# Side-chain swaps in a minibinder against a putative nickel-responsive regulator

The target is a putative nickel-responsive regulator from Archaea.

Target sequence: MRKFAVEQMVKITRVSLTLPQELLDELDRSLKAQNYSNRSEAIRDALRDFLASYKWRHELKGEIIGVMVLVYEHDVRGLTDTLIDIQHSSRGIMSTVQHVHIDAKNCLETSVVRGSAGEICKLVDRLGALRGVKQAKLVVVK

Starting binder sequence: SLEGEYSRQIRRLERERAPLKAEVRRHLRAGDDAGFQRIFNKAMPVLDEIAAYKKAREEERARQ

The predicted pose of the binder on its target:
């Protein structure tokens, strides 16, 4: 095997990002704990994880049973109204919604989901894209 | 008309829903999980009725 012939030039594209300062501080602390050389390396890995999770959800087929987990800021304008409407319209696949305050600003909601993988994945993606939702995760049980 | 009746019922129910929105926000600001859960459960039948009238209205429109 010719190792130097396998090493291909990877195109690197420069981008600019804006992040909340608190999140950036957490990232910087994480770099040291995880032995990352720089922010770009850590962000690249985070993007790969995000894309892999997205690809995994879109490869699910048939009927599934799972638990959906939401974490959100409850004071975001219009968010709770929107969440209630979406949760109501999804009652064919979503049940047993439980709500708990994590802290003064953040709520945790869990629900059991059952139904077609396509519908459930659309629901998770829709909820995760809402302004103020910090996490939208699906744990497939069956 | 039936379409007009359904629209009138939808408007009535949306007015009933509005104070529930305010109560949700109040319980969230107070950190009151039980209060939130109670209002969430109270809102579901109101939203069920709205959805039923909207469905009936769409079916009536399709017949015309």
């Amino acid at each position: 095997m010719r190792k130097f012939a396998v090493e291909q030039m990877v195109k690197i594209t420069r981008v600019s990002l804006t992040l909340p300062q608190e999140l950036l501080d957490e990232l910087d602390r994480s770099l040291k704990a995880q032995n990352y050389s720089n922010r770009s390396e850590a962000i690249r890995d985070a993007l790969r994880d995000f894309l892999a999770s997205y690809k995994w959800r879109h490869e699910l087929k048939g009927e599934i049973i799972g638990v959906m987990v939401l974490v959100y800021e409850h004071d975001v304008r219009g968010l709770t109204d929107t969440l209630i409407d979406i949760q109501h319209s999804s009652r064919g696949i979503m049940s047993t919604v439980q709500h708990v305050h994590i802290d003064a600003k953040n709520c945790l909601e869990t629900s059991v989901v059952r139904g077609s993988a396509g519908e459930i994945c659309k629901l998770v993606d829709r909820l995760g894209a809402l302004r103020g939702v910090k996490q939208a995760k699906l744990v497939v049980v069956k | 008309s039936l379409e007009g009746e359904y629209s009138r019922q939808i408007r009535r129910l949306e007015r009933e829903r509005a104070p529930l929105k305010a109560e949700v926000r109040r319980h969230l600001r107070a950190g009151d999980d039980a209060g939130f859960q109670r209002i969430f459960n109270k809102a579901m039948p109101v939203l069920d009725e709205i959805a039923a009238y909207k469905k009936a209205r769409e079916e009536e429109r399709a017949r015309q």

All structures and binding outcomes here are computed predictions, and none has been measured.

## M44W

If M44W is introduced into the starting design, the first incumbent, binding is predicted to suffer. Met44, in the binder's second helix, rests against target His88 and Arg91. The mutant cannot be placed reliably, so a poor fit for the rigid, bulky indole is only an inference.

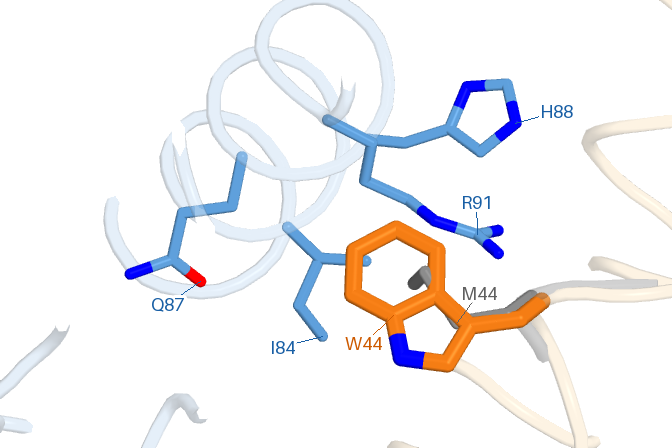
M44W laid onto the earlier design's pose, with the old side chain gray, the new one orange, and target Ile84, Gln87, His88 and Arg91 blue. Here and below, any dashes link polar atoms that lie close in one sampled model; the text follows the consensus of the predictions, so the two can differ.

## F36I

With F36I, predicted affinity for the target worsens. Phe36, in the binder's second helix, lies against target His99, while the arrangement with isoleucine is uncertain. A branched aliphatic group may be a poor substitute for a flat ring beside the imidazole.

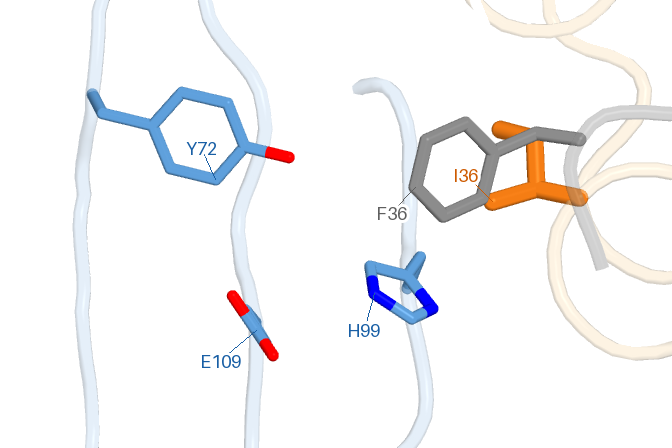
F36I beside target Tyr72, His99 and Glu109.

## F40Y

For the F40Y mutant, the predicted strength of binding grows greatly, and it becomes the incumbent. Phe40, in the binder's second helix, contacts target Ile84, Gln87 and Val97. Tyrosine keeps the packing against Ile84 and Val97 and forms a hydrogen bond to Gln87. The gain probably comes from engaging a polar neighbour while preserving the hydrophobic fit.

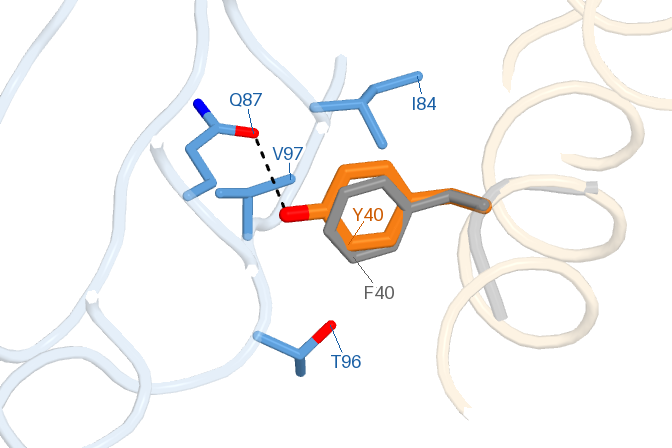
F40Y among target Ile84, Gln87, Thr96 and Val97.

## D33W

Placed in the incumbent, D33W seems highly unfavorable to predicted binding. Asp33, in the binder's second helix, touches target His99 and Val100 and hydrogen-bonds to both the backbone and side chain of His101. No dependable geometry emerges for tryptophan, which is much larger and lacks the carboxylate oxygens that likely anchor this spot.

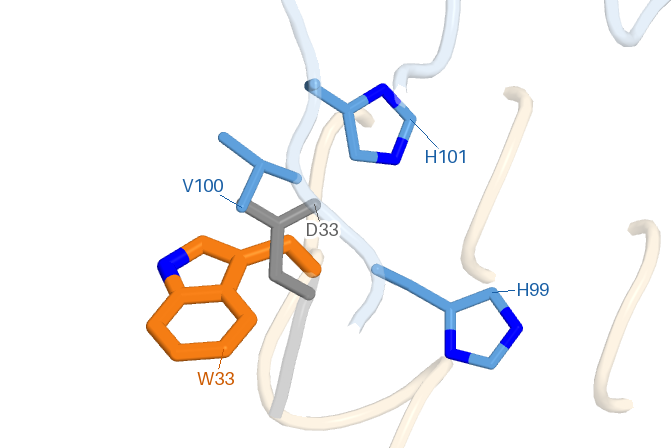
D33W beside target His99, Val100 and His101.

## L28Q

If L28Q is introduced, the predicted verdict is little change, and the incumbent stays. Leu28, in the binder's first helix, contacts target His74 and Thr80, and its backbone hydrogen-bonds to His101. Glutamine keeps that packing, reaches target Cys107 and trades the His101 bond for bonds to Tyr72 and Thr80. Binder Lys21 also gains a salt bridge to target Asp85. Gains and costs apparently balance.

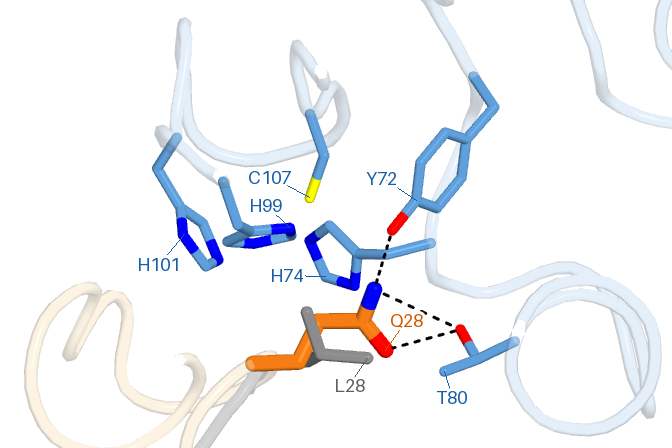
L28Q among target Tyr72, His74, Thr80, His101 and Cys107.

## R29H

With R29H, computed affinity falls. Arg29, in the binder's first helix, only grazes target His74 and Asp75, whereas histidine hydrogen-bonds to Asp75. The contacts alone do not explain the loss, though arginine's positive charge may attract the aspartate from a distance.

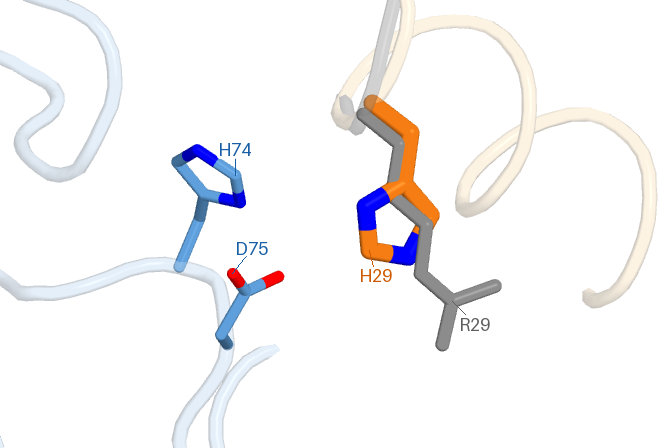
R29H near target His74 and Asp75.

## L28H

For the L28H mutant, modelled binding strength shrinks sharply. Histidine retains leucine's contacts with target His74, Thr80 and His101, and adds hydrogen bonds to Thr80 and His101. Nothing in these contacts accounts for the drop, although the rigid polar ring may be costly to accommodate.

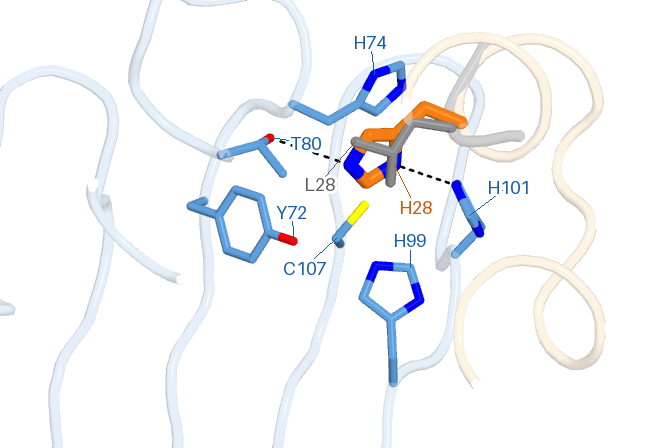
L28H among target Tyr72, His74, Thr80, His101 and Cys107.

## K21Y

It seems that K21Y favors predicted binding, and the swap joins F40Y in the incumbent. Lys21, in the binder's first helix, contacts only target Asp81. Tyrosine spreads across Asp81, Ile84 and Asp85 and hydrogen-bonds to Asp85. This broader coverage of the target helix apparently outweighs the loss of binder Arg17's salt bridge to that aspartate.

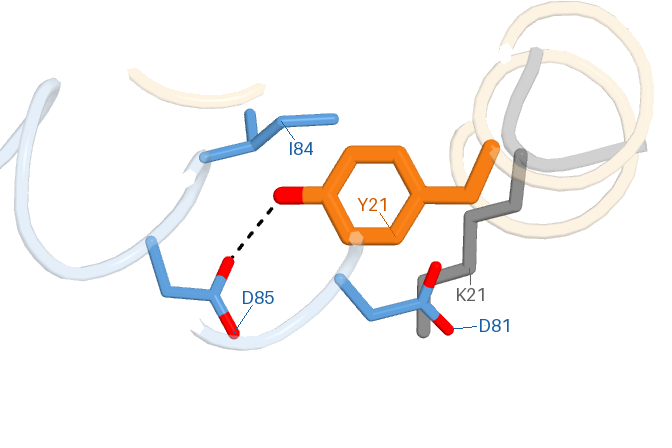
K21Y beside target Asp81, Ile84 and Asp85.

## R29V

If R29V is introduced, the expected result is weaker binding. Like arginine, valine scarcely reaches target His74 and Asp75, so direct contacts offer no explanation. Both valine and histidine give up a dependable positive charge, which is consistent with a longer-range electrostatic role for binder Arg29.

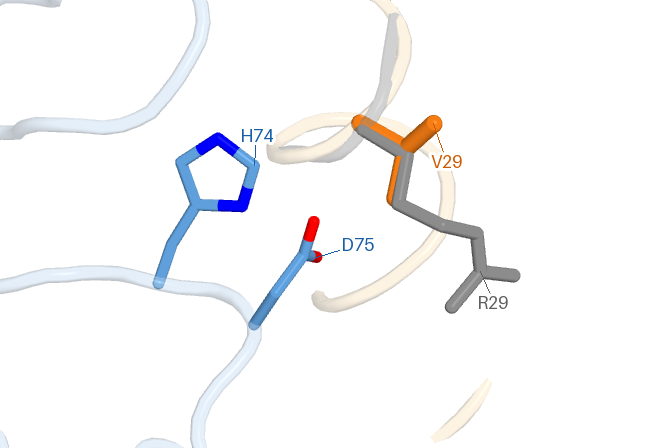
R29V near target His74 and Asp75.

## R17K

With R17K, predicted affinity is roughly maintained, and the swap is not kept. Arg17, in the binder's first helix, now only brushes target Asp85, and lysine restores a salt bridge there. The attraction may do little more than repay the cost of desolvating and ordering the charged groups.

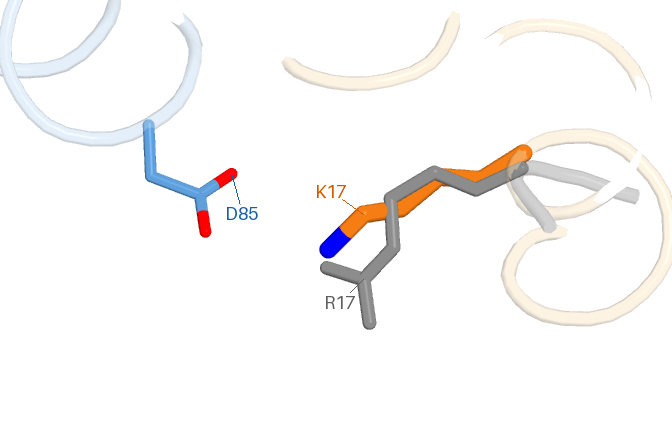
R17K near target Asp85.

## L47K

For the L47K mutant, computed binding strength declines. Leu47, in the binder's second helix, leans on target His88. Lysine keeps this contact and adds a salt bridge to target Asp85. The new pairing may not compensate for putting a charge where a hydrophobic side chain sits well.

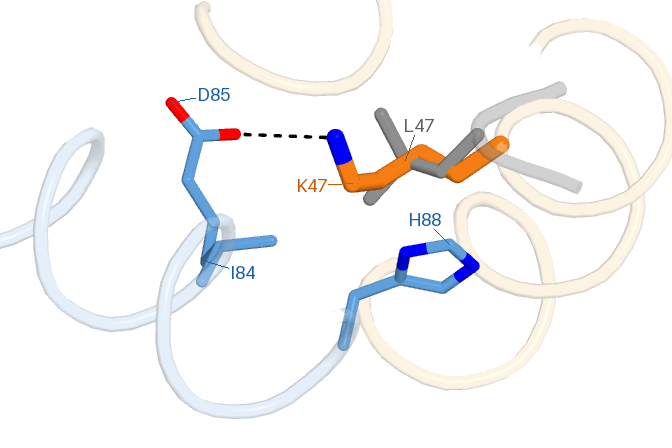
L47K beside target Ile84, Asp85 and His88.

## V24E

In the incumbent, V24E appears very damaging to predicted binding. Val24, in the binder's first helix, makes a nonpolar contact with target Ile84. Glutamate loses it and brings a negative charge close to target Asp81, so lost packing and repulsion probably act together.

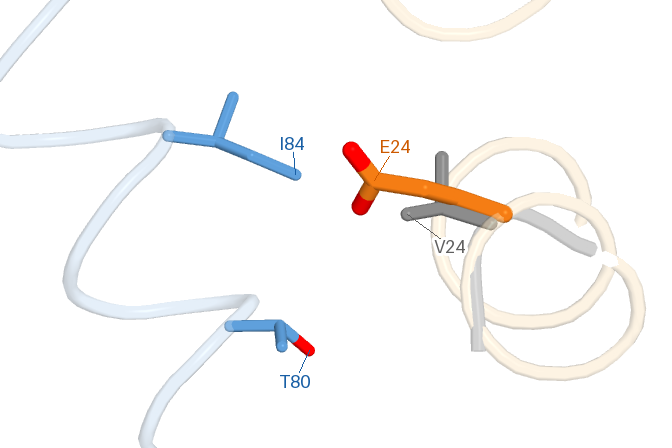
V24E beside target Thr80 and Ile84.

## E58D

If E58D is introduced, binding is predicted to stay about the same, and the incumbent stands. Position 58 lies far along the binder's second helix, where neither acid makes lasting contact with the target. Shortening the side chain therefore has little to disturb.

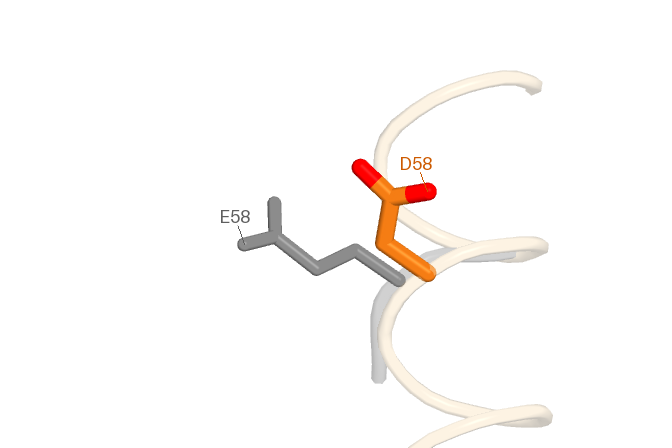
E58D, with no target residue close enough to be drawn.

## Y40S

With Y40S, modelled affinity drops steeply. Serine gives up the tyrosine's packing against target Ile84 and Val97 and its hydrogen bond to Gln87, leaving only a glancing contact with Ile84. Binder Met44 also loses touch with target Arg91. Taken with F40Y, this suggests that the ring supplies both packing and the reach that the hydroxyl needs.

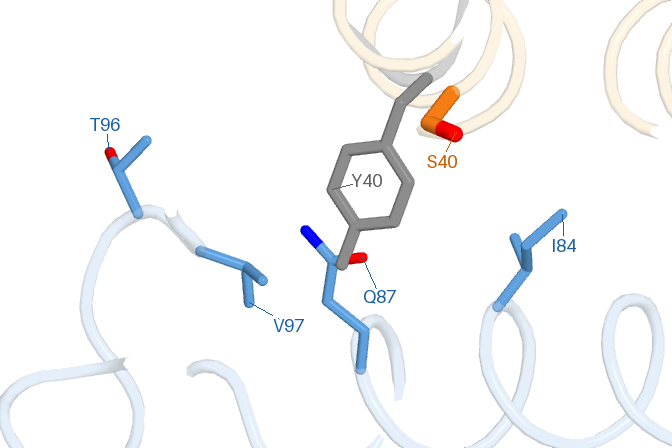
Y40S among target Ile84, Gln87, Thr96 and Val97.

## F36Q

For the F36Q mutant, the expected strength of binding shrinks. Glutamine still lies against target His99, as phenylalanine does, so merely keeping that contact is insufficient. Since isoleucine also fares worse, the position seems to prefer an aromatic surface.

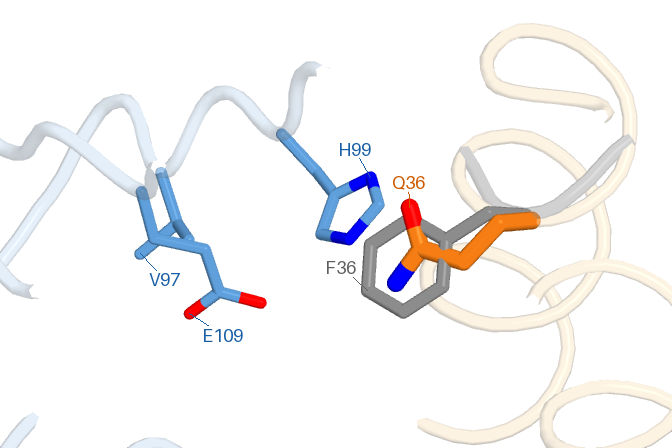
F36Q beside target Val97, His99 and Glu109.

## N41L

It seems that N41L is inconsequential for predicted binding, and it is not carried forward. Asparagine and leucine alike only skim target Thr96 from the binder's second helix, probably too lightly for their difference in polarity to matter.

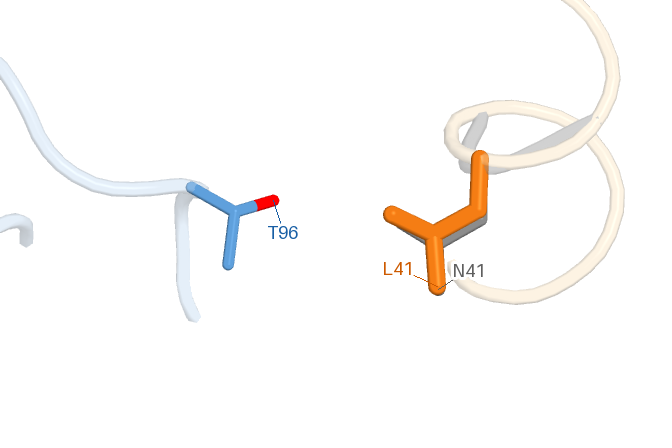
N41L near target Thr96.

## L28Q alongside K21Y

If L28Q is introduced into the incumbent that now carries K21Y, the predicted verdict is improvement, and the swap is kept. Glutamine again exchanges leucine's backbone bond to target His101 for hydrogen bonds to Tyr72 and Thr80, while nestling against His74, Thr80 and Cys107. This time, binder Arg25 gains packing against target Thr80, and binder Asp33 against target His101. Only K21Y distinguishes this mutant from the earlier, neutral one, so binder Tyr21 may seat the first helix in a way that lets the glutamine pay off.

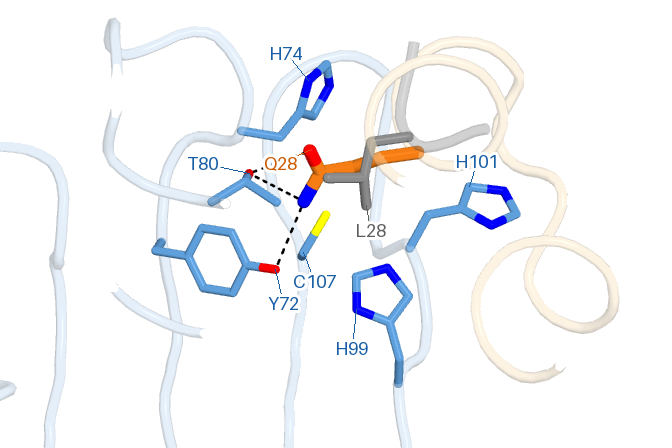
L28Q with target Tyr72, His74, Thr80, His99, His101 and Cys107.

## K21Y, L28Q and F40Y together

The best design of the series carries K21Y, L28Q and F40Y. It is predicted to bind far better than the start, and its interface is modelled with confidence.

Final binder sequence: SLEGEYSRQIRRLERERAPLYAEVRRHQRAGDDAGFQRIYNKAMPVLDEIAAYKKAREEERARQ

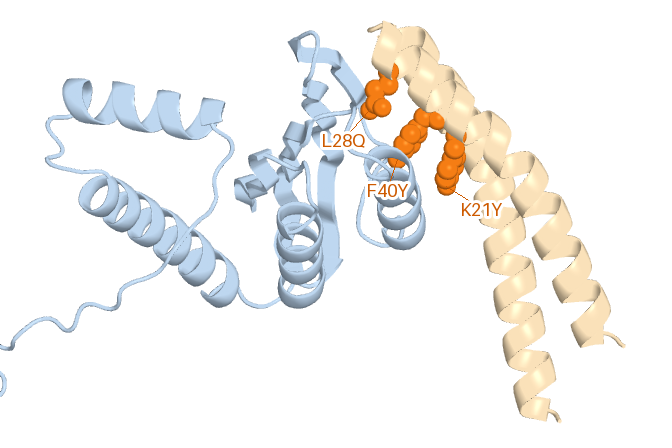
The final complex, with the target pale blue, the binder pale orange, and the K21Y, L28Q and F40Y side chains as orange spheres.

## What the target asks of a binder

On the binder's first helix, the predictions favor tyrosine at 21 to span target Asp81, Ile84 and Asp85, and a small nonpolar residue such as Val24 against target Ile84. With binder Tyr21 present, they prefer glutamine at 28, bonded to target Tyr72 and Thr80. Arginine fares best of the residues tried at binder position 29.

On the second helix, they favor aspartate at 33 for target His101, an aromatic ring at 36 for target His99, and especially tyrosine at 40, which packs against target Ile84 and Val97 while bonding to Gln87. Binder Met44 and Leu47 provide nonpolar cover for target His88. Binder Arg25 and Asp48 form salt bridges to target Asp81 and Arg91, respectively, and binder Gln37 bonds to the target backbone, though no swap tests these three.

The predictions argue against an acid at binder position 24, histidine at 28, tryptophan at 33 or 44, loss of the ring at 36 or 40, and lysine at 47. They do not reward every added hydrogen bond or salt bridge: the favored swaps add polar contacts while preserving or extending the packing around them.